# Shaping a minibinder around the tryptophan of FliS

A tryptophan sits in a late helix of the flagellar secretion chaperone FliS, with leucines and isoleucines nearby. It is the landmark of the site on this gammaproteobacterial target, and the binder is a 63-residue helical miniprotein. The structures here, like every change in binding, come from computation rather than experiment.

Target sequence: MINPIEAYSTMSEGQDLTPYEAVQVLLDGALEYTSAAIVAQKENNPAGRGEAVDTTLTIIGLLQDSLDRETGGELAQNLNALYDYMTRRLAHVALDKTSGTLEEVQALVVQIRDAWAQIDPAKEPAAL

Starting binder: LELFIRKAKEEPEEVFKLLAESILENIYEKIRKKGPDSPLGRYVYRVLKEKRGVTYEEFLKKV

The predicted pose of the binder on its target:
């Protein structure tokens, strides 16, 4: 049983993230960790690159697993394939001595994140 | 990619169909497996603190 004061504080201060917010947080995180991976690659820091890439892959997997492919149709299938592509590119990142693979994946994340931000439910009817 | 970008601009309701309501629980489950001190755990905690004022103690109860 939670402390009544804690229950009131939770209710008055905020709620869990909405599903929209959760996706936004993951996309922002993917951007942050691809940036960290790029920095590590340019600094010739394979351990740092590995940690950042592992976190990025974890985030991409969560984004991919969050797709409602039953209701999302062709759009969900296309996005699923794109996440698969990113995963494959990152799996072979060590073969690229430049930051080019990482930059390619980051550019895709940016475009997805920017498009996702345009549909902010604060601008949509609540019945969504 | 171009399909997704176009749909977000022209038919945002179709993009909302992509949301699985379980995404937040899936995030917490992943943090639970990797540990709250993992990079993902620390990132999500930072976001929850900034967006919702969640304390670390409250975060640990979620994961």
């Amino acid at each position: 049983m939670i402390n009544p004061i804690e229950a009131y504080s939770t209710m008055s201060e905020g709620q869990d993230l909405t599903p929209y917010e959760a996706v936004q947080v993951l996309l922002d995180g993917a951007l942050e960790y691809t940036s960290a991976a790029i920095v590590a690659q340019k600094e010739n820091n394979p351990a740092g690159r590995g940690e950042a890439v592992d976190t990025t892959l974890t985030i991409i997997g969560l984004l991919q697993d969050s797709l409602d492919r039953e209701t999302g149709g062709e759009l969900a299938q296309n996005l699923n394939a794109l996440y698969d592509y990113m995963t494959r590119r990152l799996a072979h990142v060590a073969l690229d001595k430049t930051s080019g693979t990482l930059e390619e994946v980051q550019a895709l994340v940016v475009q997805i994140r920017d498009a996702w931000a345009q549909i902010d439910p604060a601008k949509e009817p609540a019945a969504l | 990619l171009e399909l997704f970008i176009r749909k977000a601009k022209e038919e945002p309701e179709e993009v909302f169909k992509l949301l699985a309501e379980s995404i937040l629980e899936n995030i917490y489950e992943k943090i639970r497996k990797k540990g709250p001190d993992s990079p993902l755990g620390r990132y999500v905690y930072r976001v929850l603190k900034e967006k919702r004022g969640v304390t670390y103690e409250e975060f640990l109860k979620k994961v």

That tryptophan is FliS Trp116. Mutations always refer to the binder, and each round is compared with the working design, the best one so far.

## The central loop and the surrounding helices

Round 1 pairs p.Lys9Met with p.Ala20Pro, which probably leaves the binder holding FliS just as tightly in the model. Position 9, in helix 1, only grazes target Gln118 with either side chain. In the central loop, Pro20 still rests on target Ser66 but loses alanine's backbone hydrogen bond to it, as expected for a residue with no amide hydrogen. Neither mutation is kept.

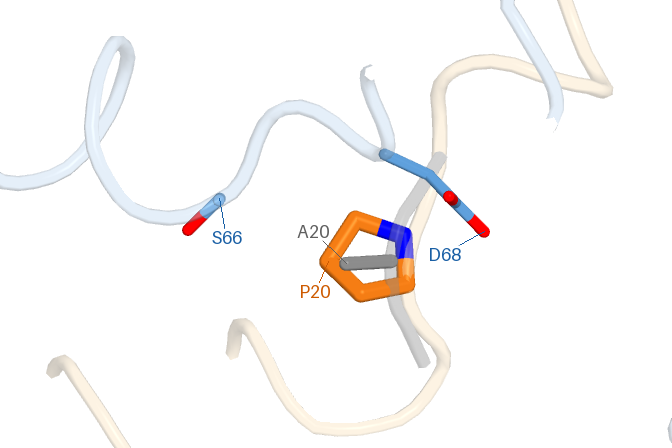
Close-up of p.Ala20Pro by target Ser66 and Asp68, with the old side chain gray, the new one orange and target residues blue. Each close-up shows one of several predicted models, with close polar atoms joined by dashes; the text follows the consensus of the predictions, so the two can differ.

Round 2 tries p.Leu19Tyr and p.Arg52Tyr, and predicted binding afterwards is about the same. Loop residue Leu19 lies against target Pro19 and Trp116. Tyrosine leaves the proline, reaches target Val23, Leu63, Ser66 and Leu67, and hydrogen-bonds to Tyr83. In helix 4, Tyr52 replaces a salt bridge to target Glu21 with a hydrogen bond. Gains and losses may cancel, and the working design stands.

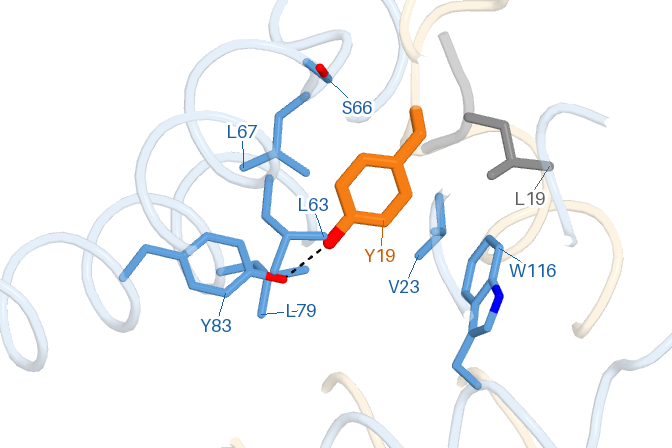
Close-up of p.Leu19Tyr with target Val23, Leu63, Leu67, Tyr83 and Trp116.

Round 3 brings p.Ala8Gly and p.Val47Glu, and with these in place the binder is expected to bind about as well. Removing the helix 1 methyl group gives up packing on target Ala115 and most of the contact with Ile119, though binder Ile5 picks up Ala115. In helix 4, Glu47 leans on target Val25 as valine does. Both mutations are dropped.

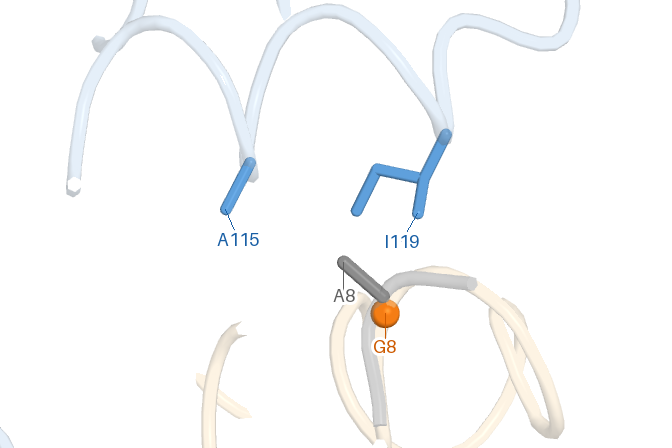
Close-up of p.Ala8Gly with target Ala115 and Ile119.

In round 4, with p.Leu3Arg and p.Ile27Val, computed binding holds. Helix 1 trades leucine's packing on target Glu74, Leu75 and Asn78 for a salt bridge to Glu74. In helix 3, Val27 keeps target Leu26 and adds Leu62. Leucine seems dispensable at position 3, but nothing carries forward.

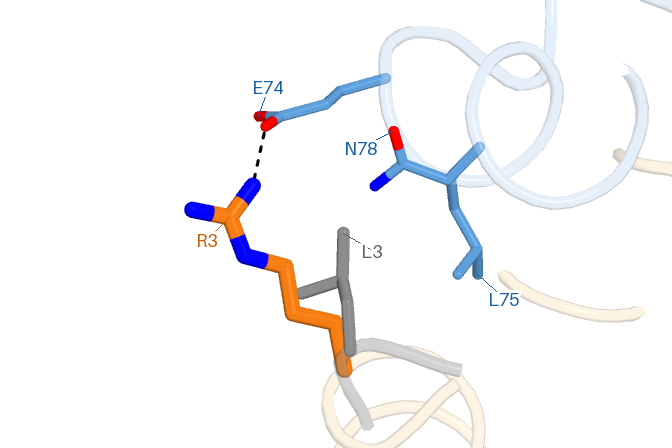
Close-up of p.Leu3Arg with target Glu74, Leu75 and Asn78.

Round 5 tests p.Ala20Ile alone, and engagement with FliS is predicted to intensify. Isoleucine retains the backbone hydrogen bond and packing at target Ser66 and extends to Asp68. Covering more of this surface with the backbone pairing intact plausibly explains the gain, even though binder Ile23 slips off target Val23 and Leu26. Ile20 joins the working design.

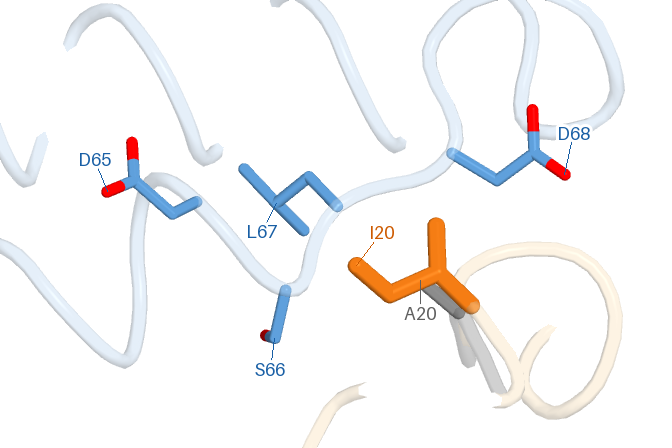
Close-up of p.Ala20Ile along target Asp65, Ser66, Leu67 and Asp68.

Round 6 combines p.Leu1Val and p.Leu19Phe, a neutral pair for modelled binding. At the N-terminus, Val1 keeps target Leu82 and Gln111 and adds Leu108. Phe19 finds much the same hydrophobic pocket beside Trp116 as tyrosine, while binder Lys17 loses its backbone hydrogen bond to target Thr71. Again a ring fits without a net benefit, and neither change stays.

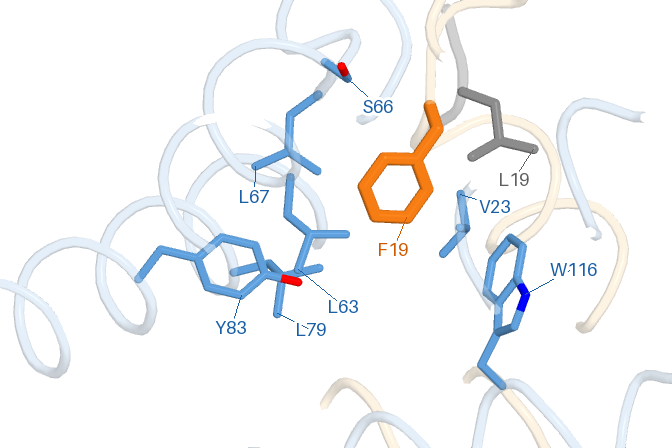
Close-up of p.Leu19Phe with target Val23, Leu63, Leu67, Tyr83 and Trp116.

## Helix 4 and the edges of the interface

Round 7 introduces p.Pro39Met and p.Leu48Val, which the prediction suggests leave the binder gripping FliS more tightly. Both sit in helix 4. Met39 covers target Tyr33, Glu51 and Thr55 as proline does, minus a backbone hydrogen bond to Tyr33. Val48 stays on target Leu17, where binder Lys51 now joins it. Flexible methionine may fit the tyrosine ring better, but neither mutation can be credited separately. Both are kept.

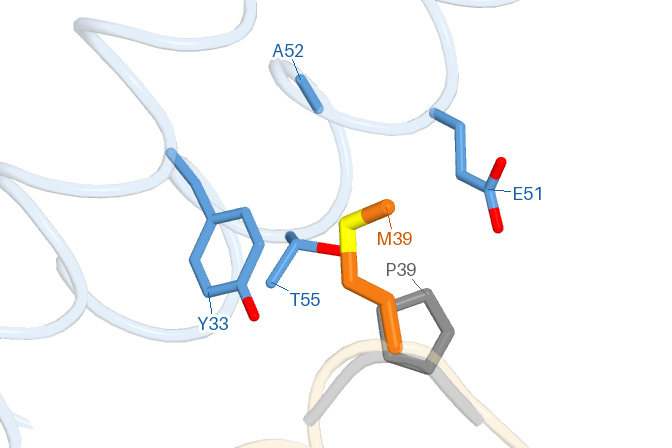
Close-up of p.Pro39Met with target Tyr33, Glu51, Ala52 and Thr55.

Round 8 makes p.Leu3Glu and p.Lys62Arg, and computed binding is stronger. Glu3 gives up leucine's packing on target Glu74 and Leu75, only brushing the latter. In helix 5, Arg62 loses lysine's salt bridge to target Asp16. These losses don't explain the gain, although new packing by binder Ile5 on target Ala115 and binder Leu18 on target Leu79 may contribute. Both mutations enter the working design.

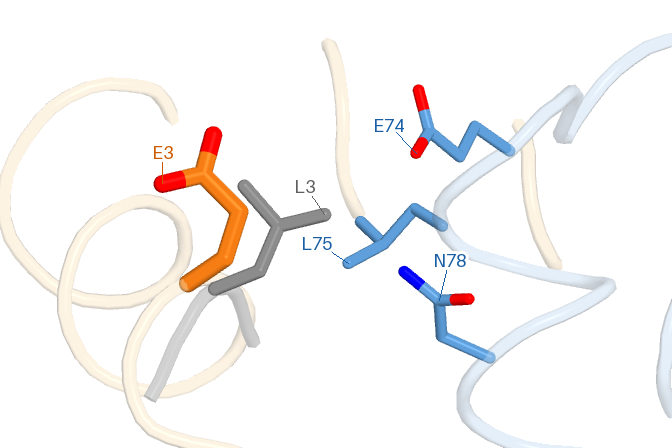
Close-up of p.Leu3Glu with target Glu74, Leu75 and Asn78.

## The hydrophobic center and the tyrosine on helix 4

Round 9 installs p.Glu3Ile and p.Phe4Trp, after which the binder is predicted to bind far worse. Ile3 hardly reaches FliS. Trp4 keeps phenylalanine's contacts with target Leu75, Leu79, Ile112, Ala115 and Trp116, and adds a hydrogen bond to the Ile112 backbone. However, binder Ile5, Ala8 and Leu18 each lose a contact, hinting that the larger ring pushes its neighbors out of place. The pair is discarded.

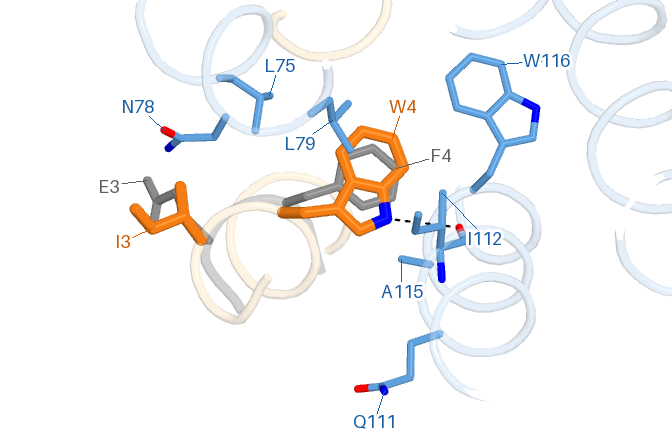
Close-up of p.Phe4Trp and p.Glu3Ile with target Leu75, Leu79, Ile112, Ala115 and Trp116.

In round 10, with p.Leu19Met and p.Ile20Leu, modelled binding worsens sharply. Met19 stays on target Pro19 and Trp116 but exchanges Leu128 for Tyr20, Val23 and Glu124. Leu20 keeps isoleucine's contacts and adds target Leu67. Meanwhile binder Leu18 loses target Leu67 and Leu79, and binder Phe4 loses Trp116, so the altered loop may unseat the core. Neither is kept.

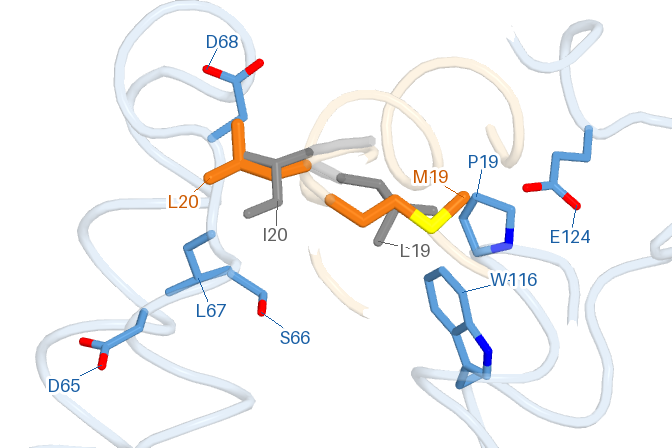
Close-up of p.Leu19Met and p.Ile20Leu with target Pro19, Ser66, Asp68, Trp116 and Glu124.

Round 11 turns to p.Tyr43Leu and p.Lys51Leu in helix 4, and predicted engagement fades drastically. Binder Tyr43 normally lies across target Val25, Gly29, Glu32 and Tyr33, hydrogen-bonding to the backbone of Val25 and Gly29, while Lys51 rests on target Leu17. The variant cannot be placed reliably on FliS, so its contacts are unknown. Losing both ring and hydroxyl is a plausible cause, and the working design is unchanged.

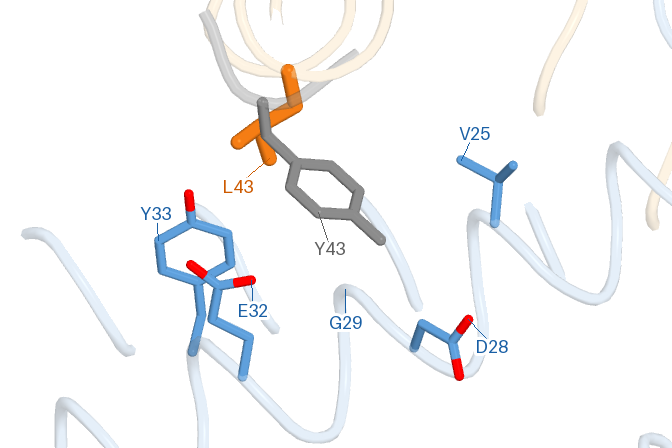
Close-up of p.Tyr43Leu, laid onto the earlier design's pose, with target Val25, Gly29, Glu32 and Tyr33.

Round 12 couples p.Leu19Met with p.Leu24Gln, which is strongly detrimental to computed binding. In helix 3, Gln24 replaces leucine's packing on target Asp16 and Leu17 with a hydrogen bond to the Leu17 backbone and contact with Pro19. Met19 again loses target Leu128, and binder Phe4 and Leu18 shed the same contacts as in round 10. That repetition makes methionine the suspect, though it is never tested alone. Both are dropped.

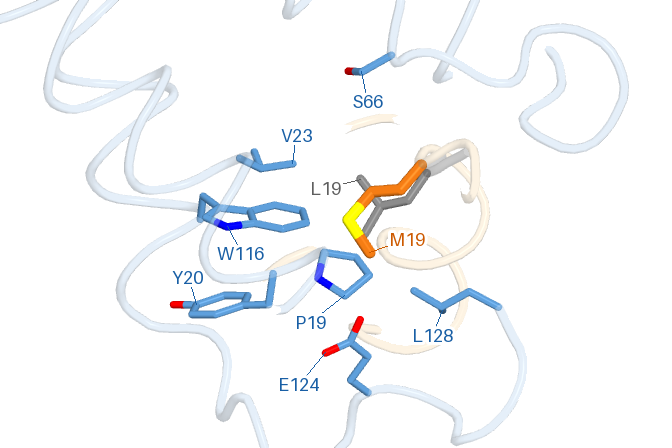
Close-up of p.Leu19Met with target Pro19, Val23, Trp116 and Leu128.

Round 13 applies p.Leu18Ala and p.Arg52Lys, which by prediction leave the binder attached much less tightly. In helix 2, Leu18 nestles among target Leu67, Leu75, Ala76 and Leu79. Alanine reaches only Ala76, while keeping the backbone hydrogen bond to target Asp68. Since Lys52 preserves the salt bridge to target Glu21, the emptied hydrophobic pocket is the likelier cause. Neither change is retained.

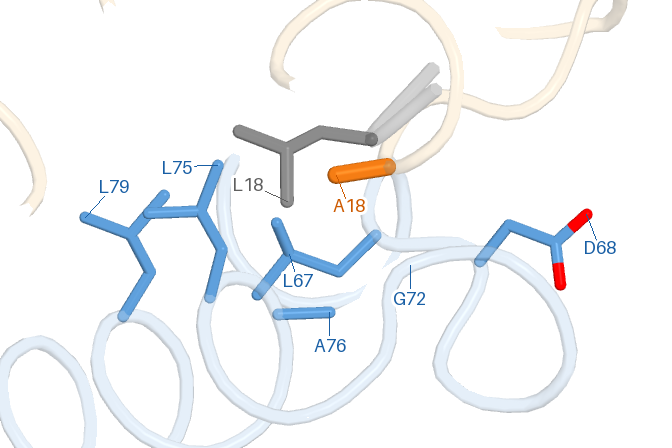
Close-up of p.Leu18Ala with target Leu67, Asp68, Leu75, Ala76 and Leu79.

Round 14 tries p.Val15Phe and p.Leu40Ile, and expected binding is far weaker. In helix 2, Phe15 keeps valine's contacts with target Trp116 and Ile119 and adds Leu75. In helix 4, Ile40 stays on target Ile59. Binder Leu1 loses target Leu82, Ala8 its hydrogen bond to Gln118, and Leu18 its contact with Leu79, which suggests crowding by the ring. The pair is set aside.

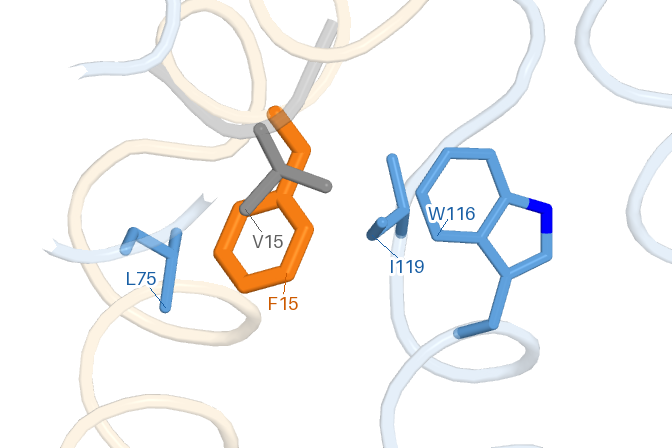
Close-up of p.Val15Phe with target Leu75, Trp116 and Ile119.

## Backbone contacts and the pockets beside them

Round 15 brings p.Ile20Gln and p.Arg62Leu, and with them the binder is modelled as binding about equally well. Gln20 preserves isoleucine's contacts with target Ser66 and Asp68 and adds hydrogen bonds to the backbone of Asp65 and Leu67. A polar side chain therefore seems acceptable here. Leu62 has no lasting contact with FliS, and arginine has little to lose. The working design stays.

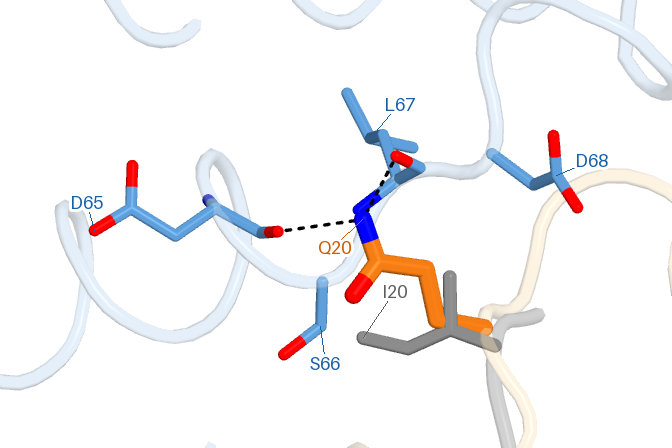
Close-up of p.Ile20Gln along target Asp65, Ser66, Leu67 and Asp68.

In round 16, with p.Leu1Ile and p.Phe4Asn, predicted binding worsens greatly. Ile1 keeps target Leu82 but loses Gln111. Asn4 still touches target Leu75 and hydrogen-bonds to Asn78, but abandons Leu79, Ile112, Ala115 and Trp116. Binder Ala8 loses its grip too. A small polar group seems a poor substitute for a ring in this greasy pocket, and neither mutation stays.

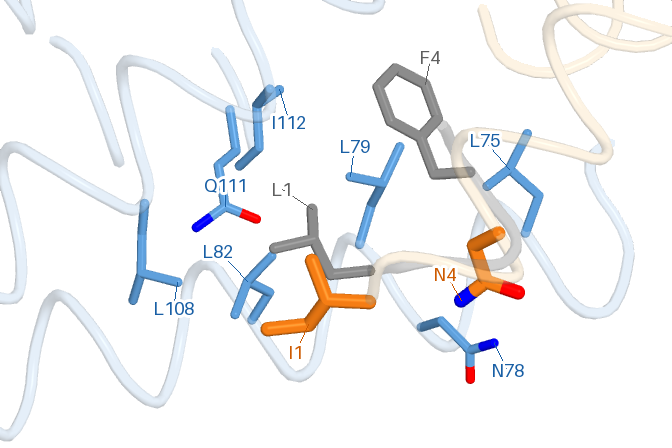
Close-up of p.Phe4Asn and p.Leu1Ile with target Leu75, Asn78, Leu79, Leu82 and Ile112.

Round 17 tests p.Leu18Tyr alone, and computed engagement fades steeply. The backbone hydrogen bond to target Asp68 survives, but the side chain leaves Leu67, Leu75, Ala76 and Leu79 for Thr71 and Gly72. Tyrosine appears too large for the pocket that alanine underfills, so Leu18 remains.

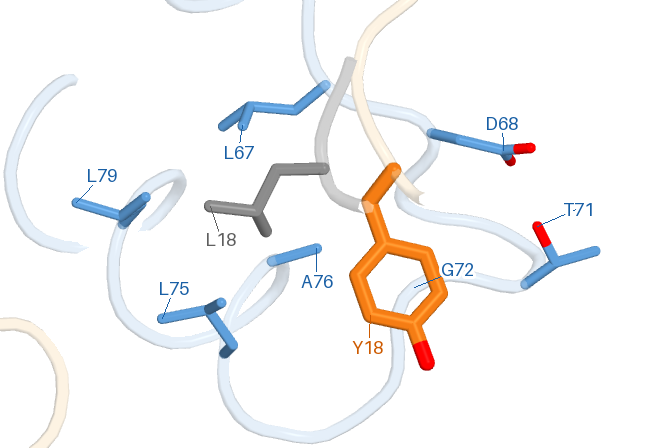
Close-up of p.Leu18Tyr with target Leu67, Thr71, Gly72, Leu75, Ala76 and Leu79.

Round 18 pairs p.Leu40Val with p.Tyr43Phe, which is heavily detrimental in the prediction. Shorter Val40 largely withdraws from target Ile59. Phe43 keeps the ring's packing and adds target Asp28, but has no hydroxyl for the backbone of Val25 and Gly29. A need for that hydroxyl would also fit round 11, although the lost packing at position 40 could matter too. Both are dropped.

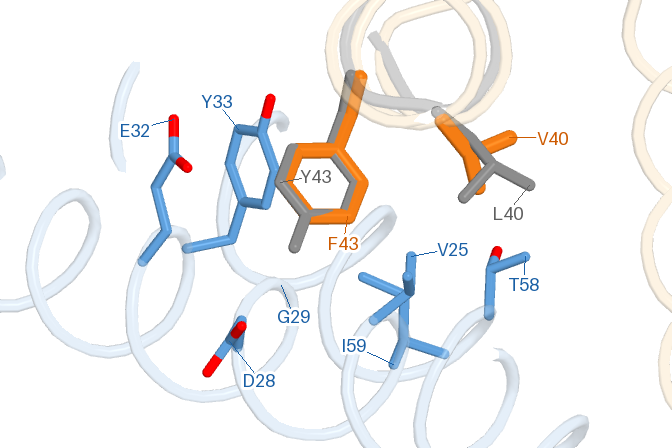
Close-up of p.Tyr43Phe and p.Leu40Val with target Val25, Gly29, Glu32, Tyr33 and Ile59.

Round 19 combines p.Ile5Val and p.Ala8Gly, which the model suggests leave the binder holding on far less tightly. Val5 still meets target Ala115. Gly8 loses that residue, most of Ile119 and the backbone hydrogen bond to Gln118, while binder Phe4 slips off target Leu79 and Ile112. Glycine is tolerated in round 3, where Ile5 is intact, so trimming both helix 1 residues may be the problem, or the changed background may be. Neither is kept.

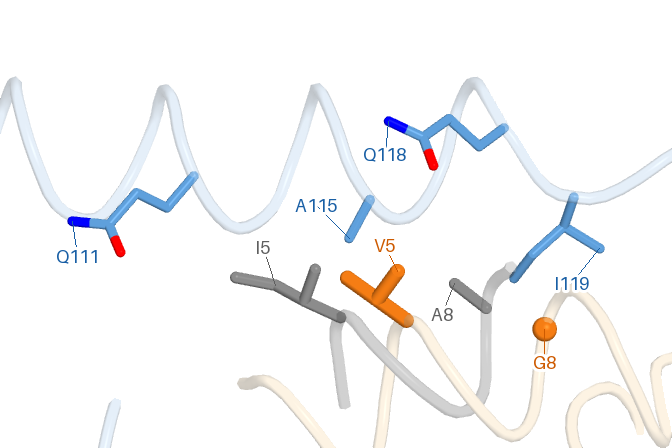
Close-up of p.Ala8Gly and p.Ile5Val with target Ala115, Gln118 and Ile119.

## The overall design and what FliS asks of a binder

The best design is the one from round 8, carrying p.Leu3Glu, p.Ala20Ile, p.Pro39Met, p.Leu48Val and p.Lys62Arg. It is predicted to bind far better than the start, with a confidently modelled interface.

Final binder: LEEFIRKAKEEPEEVFKLLIESILENIYEKIRKKGPDSMLGRYVYRVVKEKRGVTYEEFLKRV

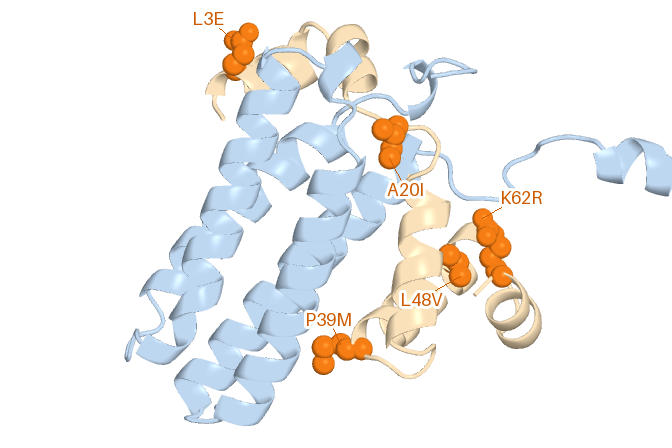
The whole final complex, with FliS pale blue, the binder pale orange and side chains that differ from the start as orange spheres.

The predictions favor closely fitted hydrophobic residues at the center. Binder Phe4 suits the pocket running from target Leu75 and Leu79 to Trp116, with Ile5, Ala8 and Val15 packing alongside. Binder Leu18 fills the space by target Leu67 and Ala76, and is the only core residue tested by a lone mutation. Position 19 takes leucine and, in earlier backgrounds, an aromatic ring. Position 20 does well with isoleucine or glutamine, which pair with the backbone of target Ser66 and reach Asp68.

On helix 4, they favor Tyr43 with its hydroxyl on the target backbone, Leu40 against target Ile59, and Met39 together with Val48. Binder positions 3 and 62 appear to need little direct contact.

The things to avoid, judging mostly from paired mutations, are larger or smaller residues at binder positions 4 and 18, a ring at 15, methionine at 19, replacing Tyr43, and trimming positions 5 and 8 together. An extra hydrogen bond is not expected to pay for disturbing the hydrophobic core.